Designing a nanobody against AlpA

How does a protein grip a surface where oily side chains sit right beside charged ones? Covering the former frees them from water, while burying the latter without a partner carries a cost. That is the problem posed by our site on the prophage CP4-57 regulatory protein AlpA, from Gammaproteobacteria.

The target sequence is: MPYTEPTLTQRAEILNAYGESERLVREAERKQITSVSNTTWWRLSRKGQVPVAKQVGTTKSWLLSDLLLWMQHQ

Our starting nanobody is: QLQLVESGGGLVQAGGSMRLSCAASGSASTLLSGWHRQAPGKQRELVAAIQGLTPTYDDSVKGRFTISRDNTKNTVYLQMNSLKVEDTAVYYCARGRGFNLNNWDYWGQGTQVTVSS

Computed backbone of the complex, before any changes:
């Protein structure tokens, strides 16, 4: 299933459930959170099945709320 | 770094109740919280875990134990009701940085719970 951008309400609710604030998460921490290898994550991203990365120069990052919501539906 | 300190353990009669607390201090983000226990001569085992609002329990404690979290105090609780002698163990709180229930990054020192008949 393609990844669909969550609403602001969904993001606020999942962050509150974990007691977290919104932040950008880099690849190493994304791997710790999801337990998905970089290779598998790349394959899923090509299929549109994971949150879209935010690109800052050469660095990929993901919103924490995106990762938490994605994990909730796996 | 994250430091975890358990409190609330002690001696209780069978059928009684006890609440364990685990306060965390430090600046590490953790998404997984839980309680393990180790009885004399036995392996440490997972008792309860919580991820967001979703708890997971060992079958031996379902219906008797409840894990909860207070995010404003960075504290995790284990409410233990209908205690049995076989619940006697050292209870450890733990935190993980990810979702994998087999990967626990931070541990408390443990607190003794002794259930007498």
């Amino acid at each position: 299933m393609p990844y669909t951008e969550p609403t602001l309400t969904q993001r606020a609710e999942i962050l509150n459930a974990y007691g977290e604030s919104e932040r950008l998460v880099r690849e190493a921490e994304r791997k710790q959170i999801t337990s998905v290898s970089n290779t598998t994550w790349w394959r899923l991203s090509r299929k549109g099945q994971v949150p879209v990365a935010k690109q800052v120069g050469t660095t990929k990052s993901w919103l924490l709320s995106d990762l938490l919501l994605w994990m909730q539906h796996q | 770094q994250l430091q975890l300190v358990e409190s609330g353990g002690g001696l209780v009669q069978a059928g009684g109740s006890m609440r364990l607390s685990c306060a965390a201090s430090g600046s590490a983000s953790t998404l997984l919280s839980g309680w393990h226990r180790q009885a004399p001569g036995k392996q440490r085992e997972l008792v309860a875990a919580i991820q967001g609002l979703t708890p997971t329990y060992d079958d031996s404690v379902k219906g008797r134990f409840t894990i909860s979290r207070d995010n404003t105090k960075n504290t995790v609780y284990l409410q233990m009701n209908s205690l049995k002698v076989e619940d006697t163990a050292v209870y450890y709180c733990a935190r993980g940085r990810g979702f994998n229930l087999n990967n626990w990054d931070y541990w408390g020192q443990g607190t003794q719970v002794t259930v007498s008949s």

Every structure here, and every gain, loss or tie in binding, is computed rather than measured. Numbering runs sequentially along each chain and follows no antibody scheme.

At the start, binder L31 in CDR1 and F99 in CDR3 share a hydrophobic patch around target Y18, I33 and L68. Binder S29 hydrogen-bonds to target E20 and R23, while framework residues R69 and N71 bond to the backbone of target A17 and N16, respectively.

We begin with R97L in CDR3, where the arginine only grazes target Q32 and I33. In the prediction, R97L seems to leave affinity about intact. Leucine is just as peripheral, suggesting that this side chain contributes little here, although binder F99 slips off target I33 and L68. We keep the starting design.

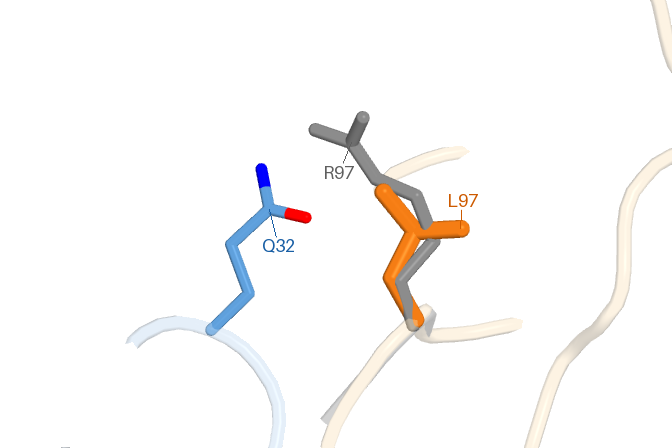
Binder change R97L, with the old side chain gray, the new one orange and target Q32 blue. Throughout, dashed lines are the polar contacts of just the one model drawn; only those that persist from model to model count as bonds in the text.

Next comes G52W in CDR2, at a glycine that brushes target A17 and Y18. Introduced into the binder, it gives a predicted affinity that is severely compromised. No reliable bound arrangement emerges, perhaps because there is no room for so large a ring.

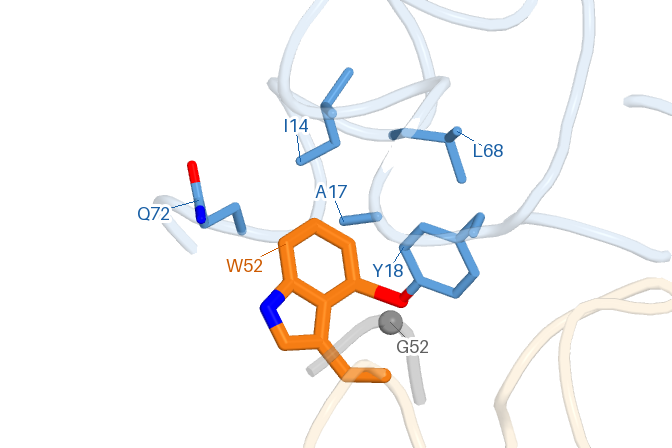
G52W beside target I14, A17, Y18, L68 and Q72.

Now consider Q51A/L53D/F99L. Binder Q51 skims target Y18, L53 rests on target A17, and F99 lies against target Y18, I33, L68 and M71. What the combination does to modelled binding is strengthen it, making this the best design so far. A51 now packs against target Y18, D53 stays on target A17, and binder R97 settles onto target Q32. L99 retains target Y18 and M71, plus a backbone hydrogen bond with target I33. Smaller side chains may let the loops seat better, but we cannot credit any single change.

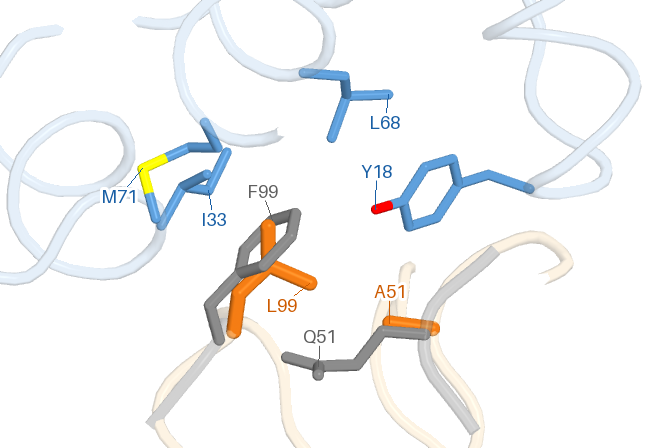
F99L and Q51A with target Y18, I33, L68 and M71.

On that design we try L31F/G96S. Binder L31 touches target Y18, E20, I33 and L68, while G96 has no lasting contact. Computed binding strength seems higher than for the best design so far, so both changes carry forward. F31 keeps those partners and adds target L64, though binder S29 loses its bond to target E20. The ring plausibly fills the patch more fully; S96 still makes no steady contact, but could contribute through loop shape.

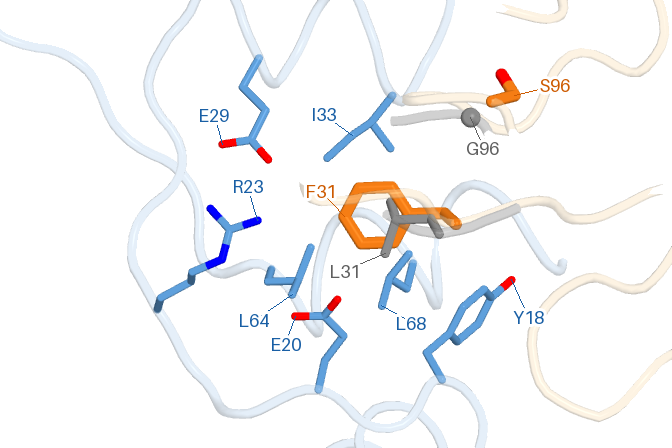
L31F and G96S, with target residues including Y18, I33, L64 and L68.

In D53Y/G98E/L99W, we replace an aspartate resting on target A17, a glycine grazing target Q32 and I33, and the leucine on target Y18 and M71. Together they seem to diminish predicted affinity sharply. The binder can no longer be placed with confidence. Every replacement is larger, so crowding is a reasonable guess.

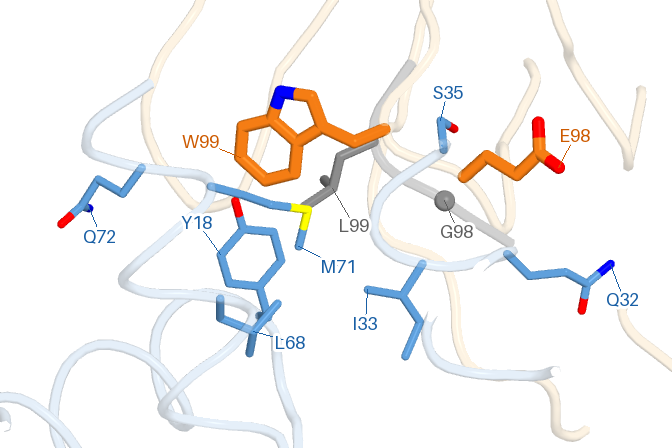
L99W and G98E near target Y18, Q32, I33 and M71.

The next trial is S29H/F31K/N100T. Binder S29 bonds to target R23, F31 occupies the hydrophobic patch, and N100 just reaches target S35. These changes give a computed affinity that is badly compromised, with no dependable complex to inspect. Burying a charged lysine among oily residues is a likely cost, though the other changes may also matter.

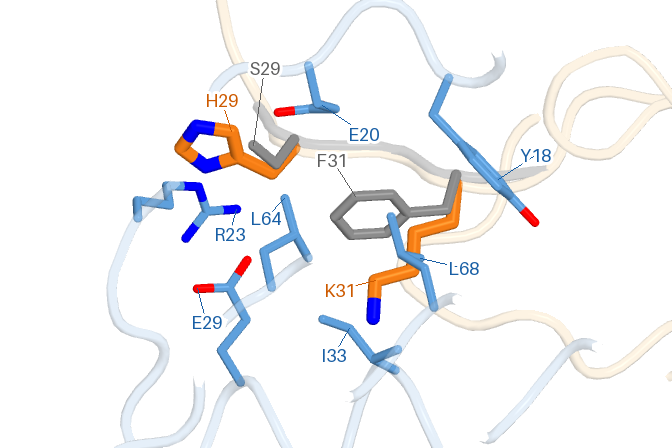
F31K and S29H, laid onto the earlier design's pose, near target Y18, E20, R23 and I33.

F31V/G52E/R97V alters that same phenylalanine, the glycine beside target A17 and Y18, and the arginine on target Q32. What this does to predicted binding is weaken it greatly. The binding geometry is uncertain, but valine at 31 may underfill the patch while glutamate crowds the neighbouring target helix.

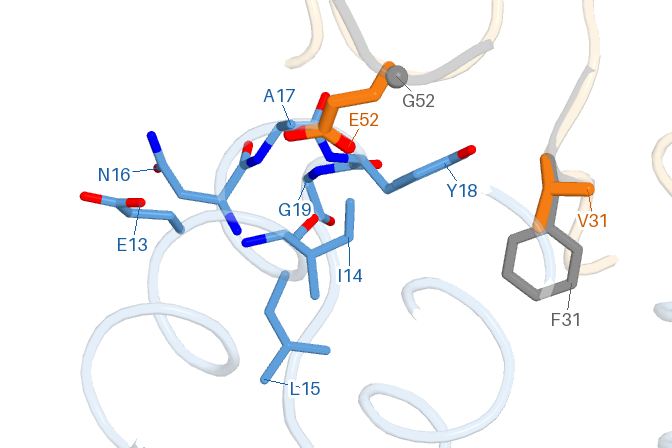
F31V and G52E, superimposed on the earlier design's pose, beside target E13 through G19.

With S29G/F31T/G52L, we change the serine bonded to target R23, the ring reaching target L64, and the glycine near target A17. Modelled binding strength seems far lower than for the best design so far. No convincing complex forms. Losing the serine hydroxyl, shrinking residue 31 and enlarging residue 52 could each contribute.

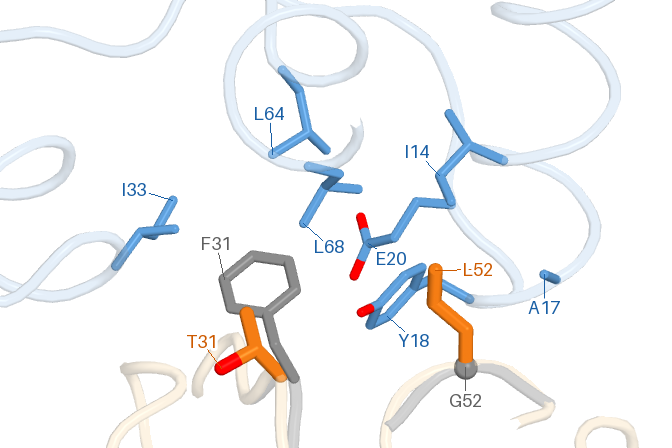
F31T and G52L, placed on the earlier design's pose, with target A17, Y18, I33 and L64.

Now take A28G, at a CDR1 alanine with no persistent target contact. A28G seems to enhance predicted affinity, and it joins the best design so far. Glycine makes no steady contact either, but neighbouring S29 regains its hydrogen bond to target E20. A more permissive backbone may help the loop position that serine.

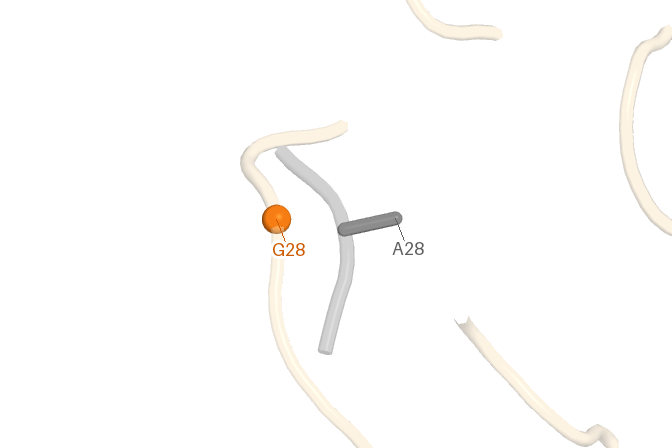
A28G, with no target residue close enough to be drawn.

Back in CDR3, N100Y replaces the asparagine that lightly touches target S35. Introduced into the binder, it gives an expected affinity that is heavily compromised. Tyrosine actually packs against target S35, so the contacts do not explain the loss.

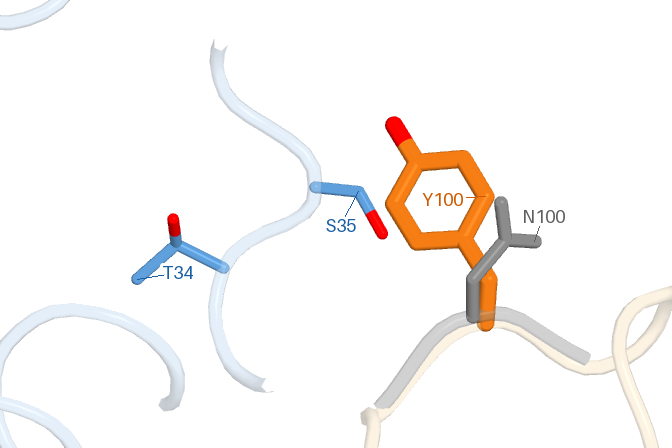
N100Y beside target T34 and S35.

R97T/G98V/L99M changes a continuous stretch: the arginine on target Q32, the glycine skimming target Q32 and I33, and the leucine on target Y18 and M71. Its effect on computed binding is to weaken it drastically. Without a trustworthy structure, we can only suspect that branched residues disturb the loop's backbone pairing with target I33.

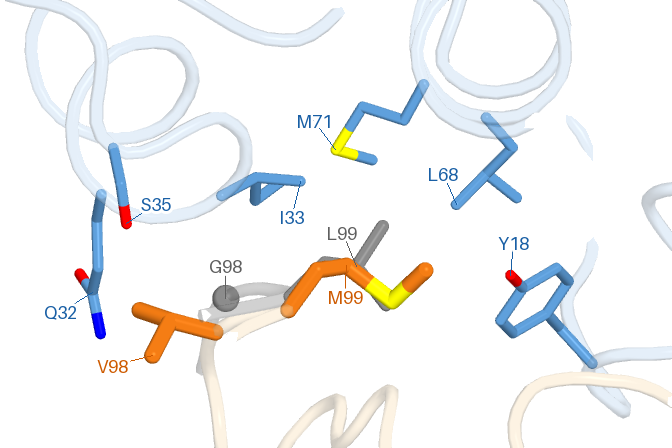
L99M and G98V with target Y18, Q32, I33 and M71.

Then we try R97V alone, replacing the arginine that lies against target Q32. Predicted binding strength seems much lower than for the best design so far. Valine still touches that glutamine, but binder S29 loses its bond to target E20, and L99 comes off target Y18. The change appears to unsettle the wider interface.

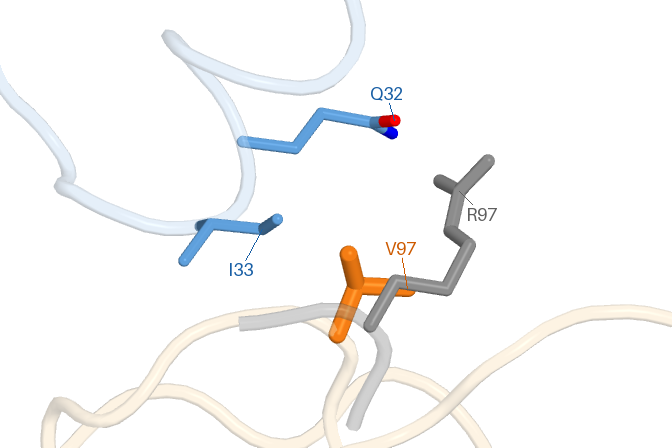
R97V next to target Q32 and I33.

G98D puts a side chain on the glycine that brushes target Q32 and I33. It seems to diminish modelled affinity steeply. Aspartate packs against target Q32, and binder N71 bonds to the backbone of target N16, but L99 loses its backbone hydrogen bond with target I33. Glycine may permit the loop shape that this bond needs.

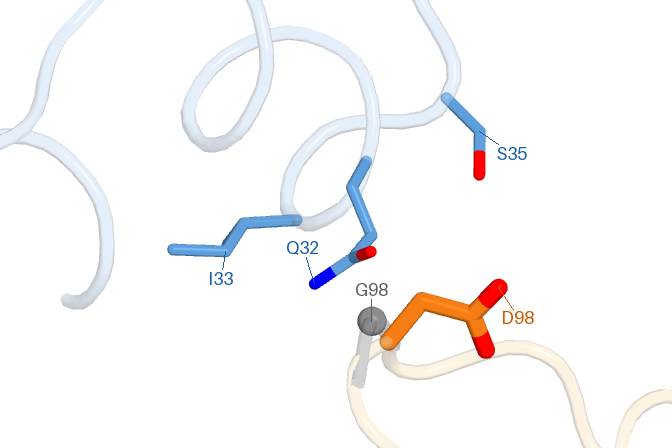
G98D with target Q32, I33 and S35.

R97Y offers target Q32 an aromatic ring in place of the arginine resting there. This gives a predicted affinity that is seriously compromised. Tyrosine keeps the contact, leaving the loss unexplained. Since leucine is tolerated in the starting design, arginine may become important only once it has settled against that glutamine.

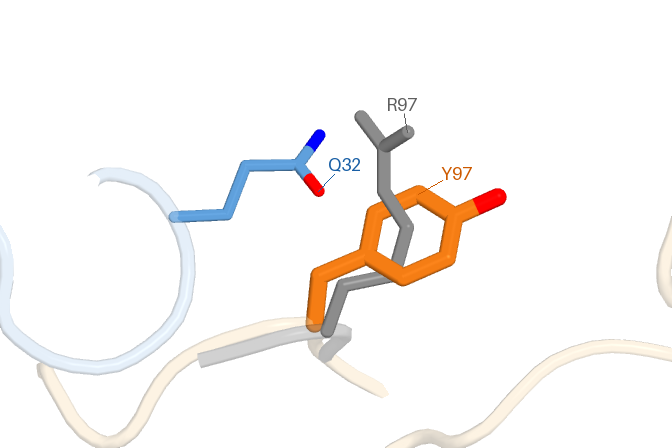
R97Y beside target Q32.

In T30Y/G52L/D53R, the original threonine grazes target E20, the glycine lies near target A17 and Y18, and the aspartate rests on target A17. What these changes do to expected binding is weaken it greatly. No bound orientation is credible. Added bulk at 52 is again a suspect, alongside the charge reversal at 53 and the ring at 30.

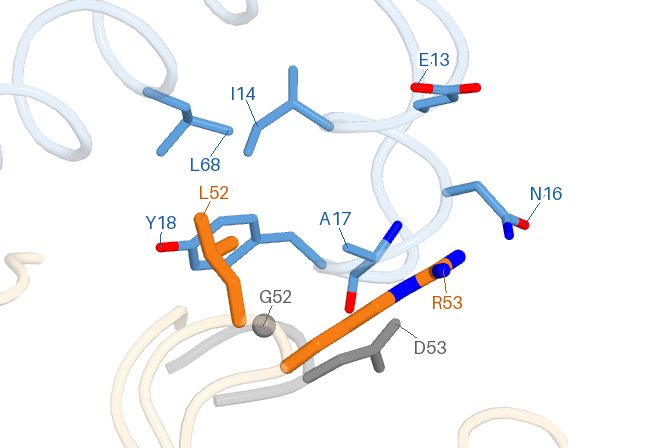
G52L and D53R, overlaid on the earlier design's pose, near target E13, A17 and Y18.

F31L/G52A/L99N changes both hydrophobic residues that meet target Y18, along with the glycine beside it. Computed binding strength seems far lower than for the best design so far, and the complex is poorly defined. Leucine at 31 is compatible with the earlier interface, so suspicion falls more on a polar asparagine in the patch, or on even a methyl group at 52.

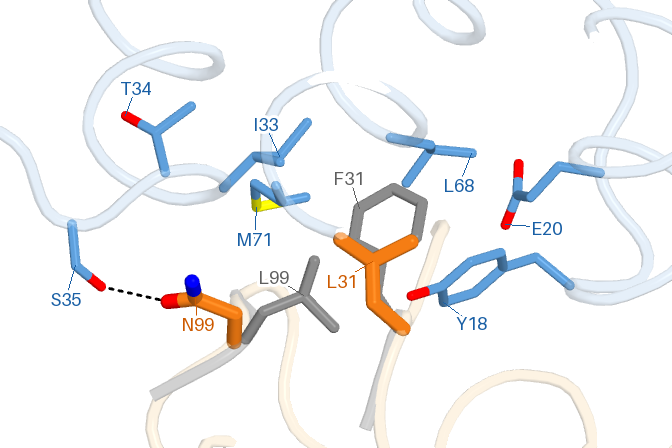
F31L and L99N with target Y18, I33, L68 and M71.

The best design overall therefore carries A28G/L31F/Q51A/L53D/G96S/F99L. It is predicted to bind far better than the start, with a confidently modelled interface.

Its sequence is: QLQLVESGGGLVQAGGSMRLSCAASGSGSTFLSGWHRQAPGKQRELVAAIAGDTPTYDDSVKGRFTISRDNTKNTVYLQMNSLKVEDTAVYYCARSRGLNLNNWDYWGQGTQVTVSS

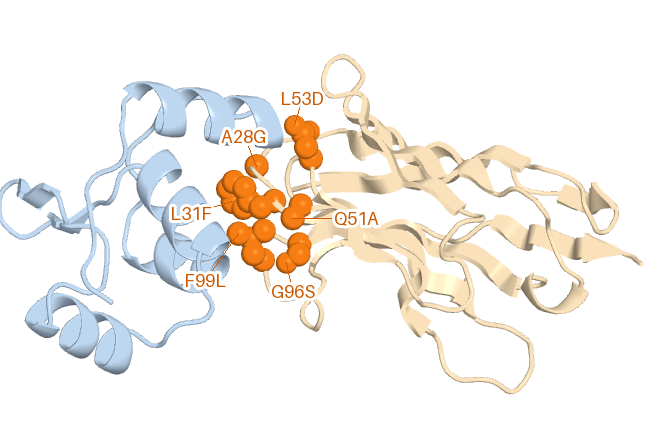
The whole final complex, with the target pale blue, the binder pale orange and side chains that differ from the start as orange spheres.

So what does AlpA want from a binder? The predictions favor well-fitted hydrophobic side chains around target Y18: phenylalanine at binder 31, reaching target I33, L64 and L68, leucine at 99 against target M71, and a small alanine at 51. Each arrives with other changes, so its individual value is an inference. Around this core, they favor binder S29 bonding to target E20 and R23, R97 lying on target Q32, and D53 and R69 meeting target A17, with the backbone of binder 99 paired to target I33.

They also favor glycine at binder 28, 52 and 98, probably for room and loop shape. They argue against bulk at 52, aspartate at 98, tyrosine at 100, and valine or tyrosine at 97. Less directly, through combined changes, they disfavor small or polar residues at 31 and very large or polar ones at 99.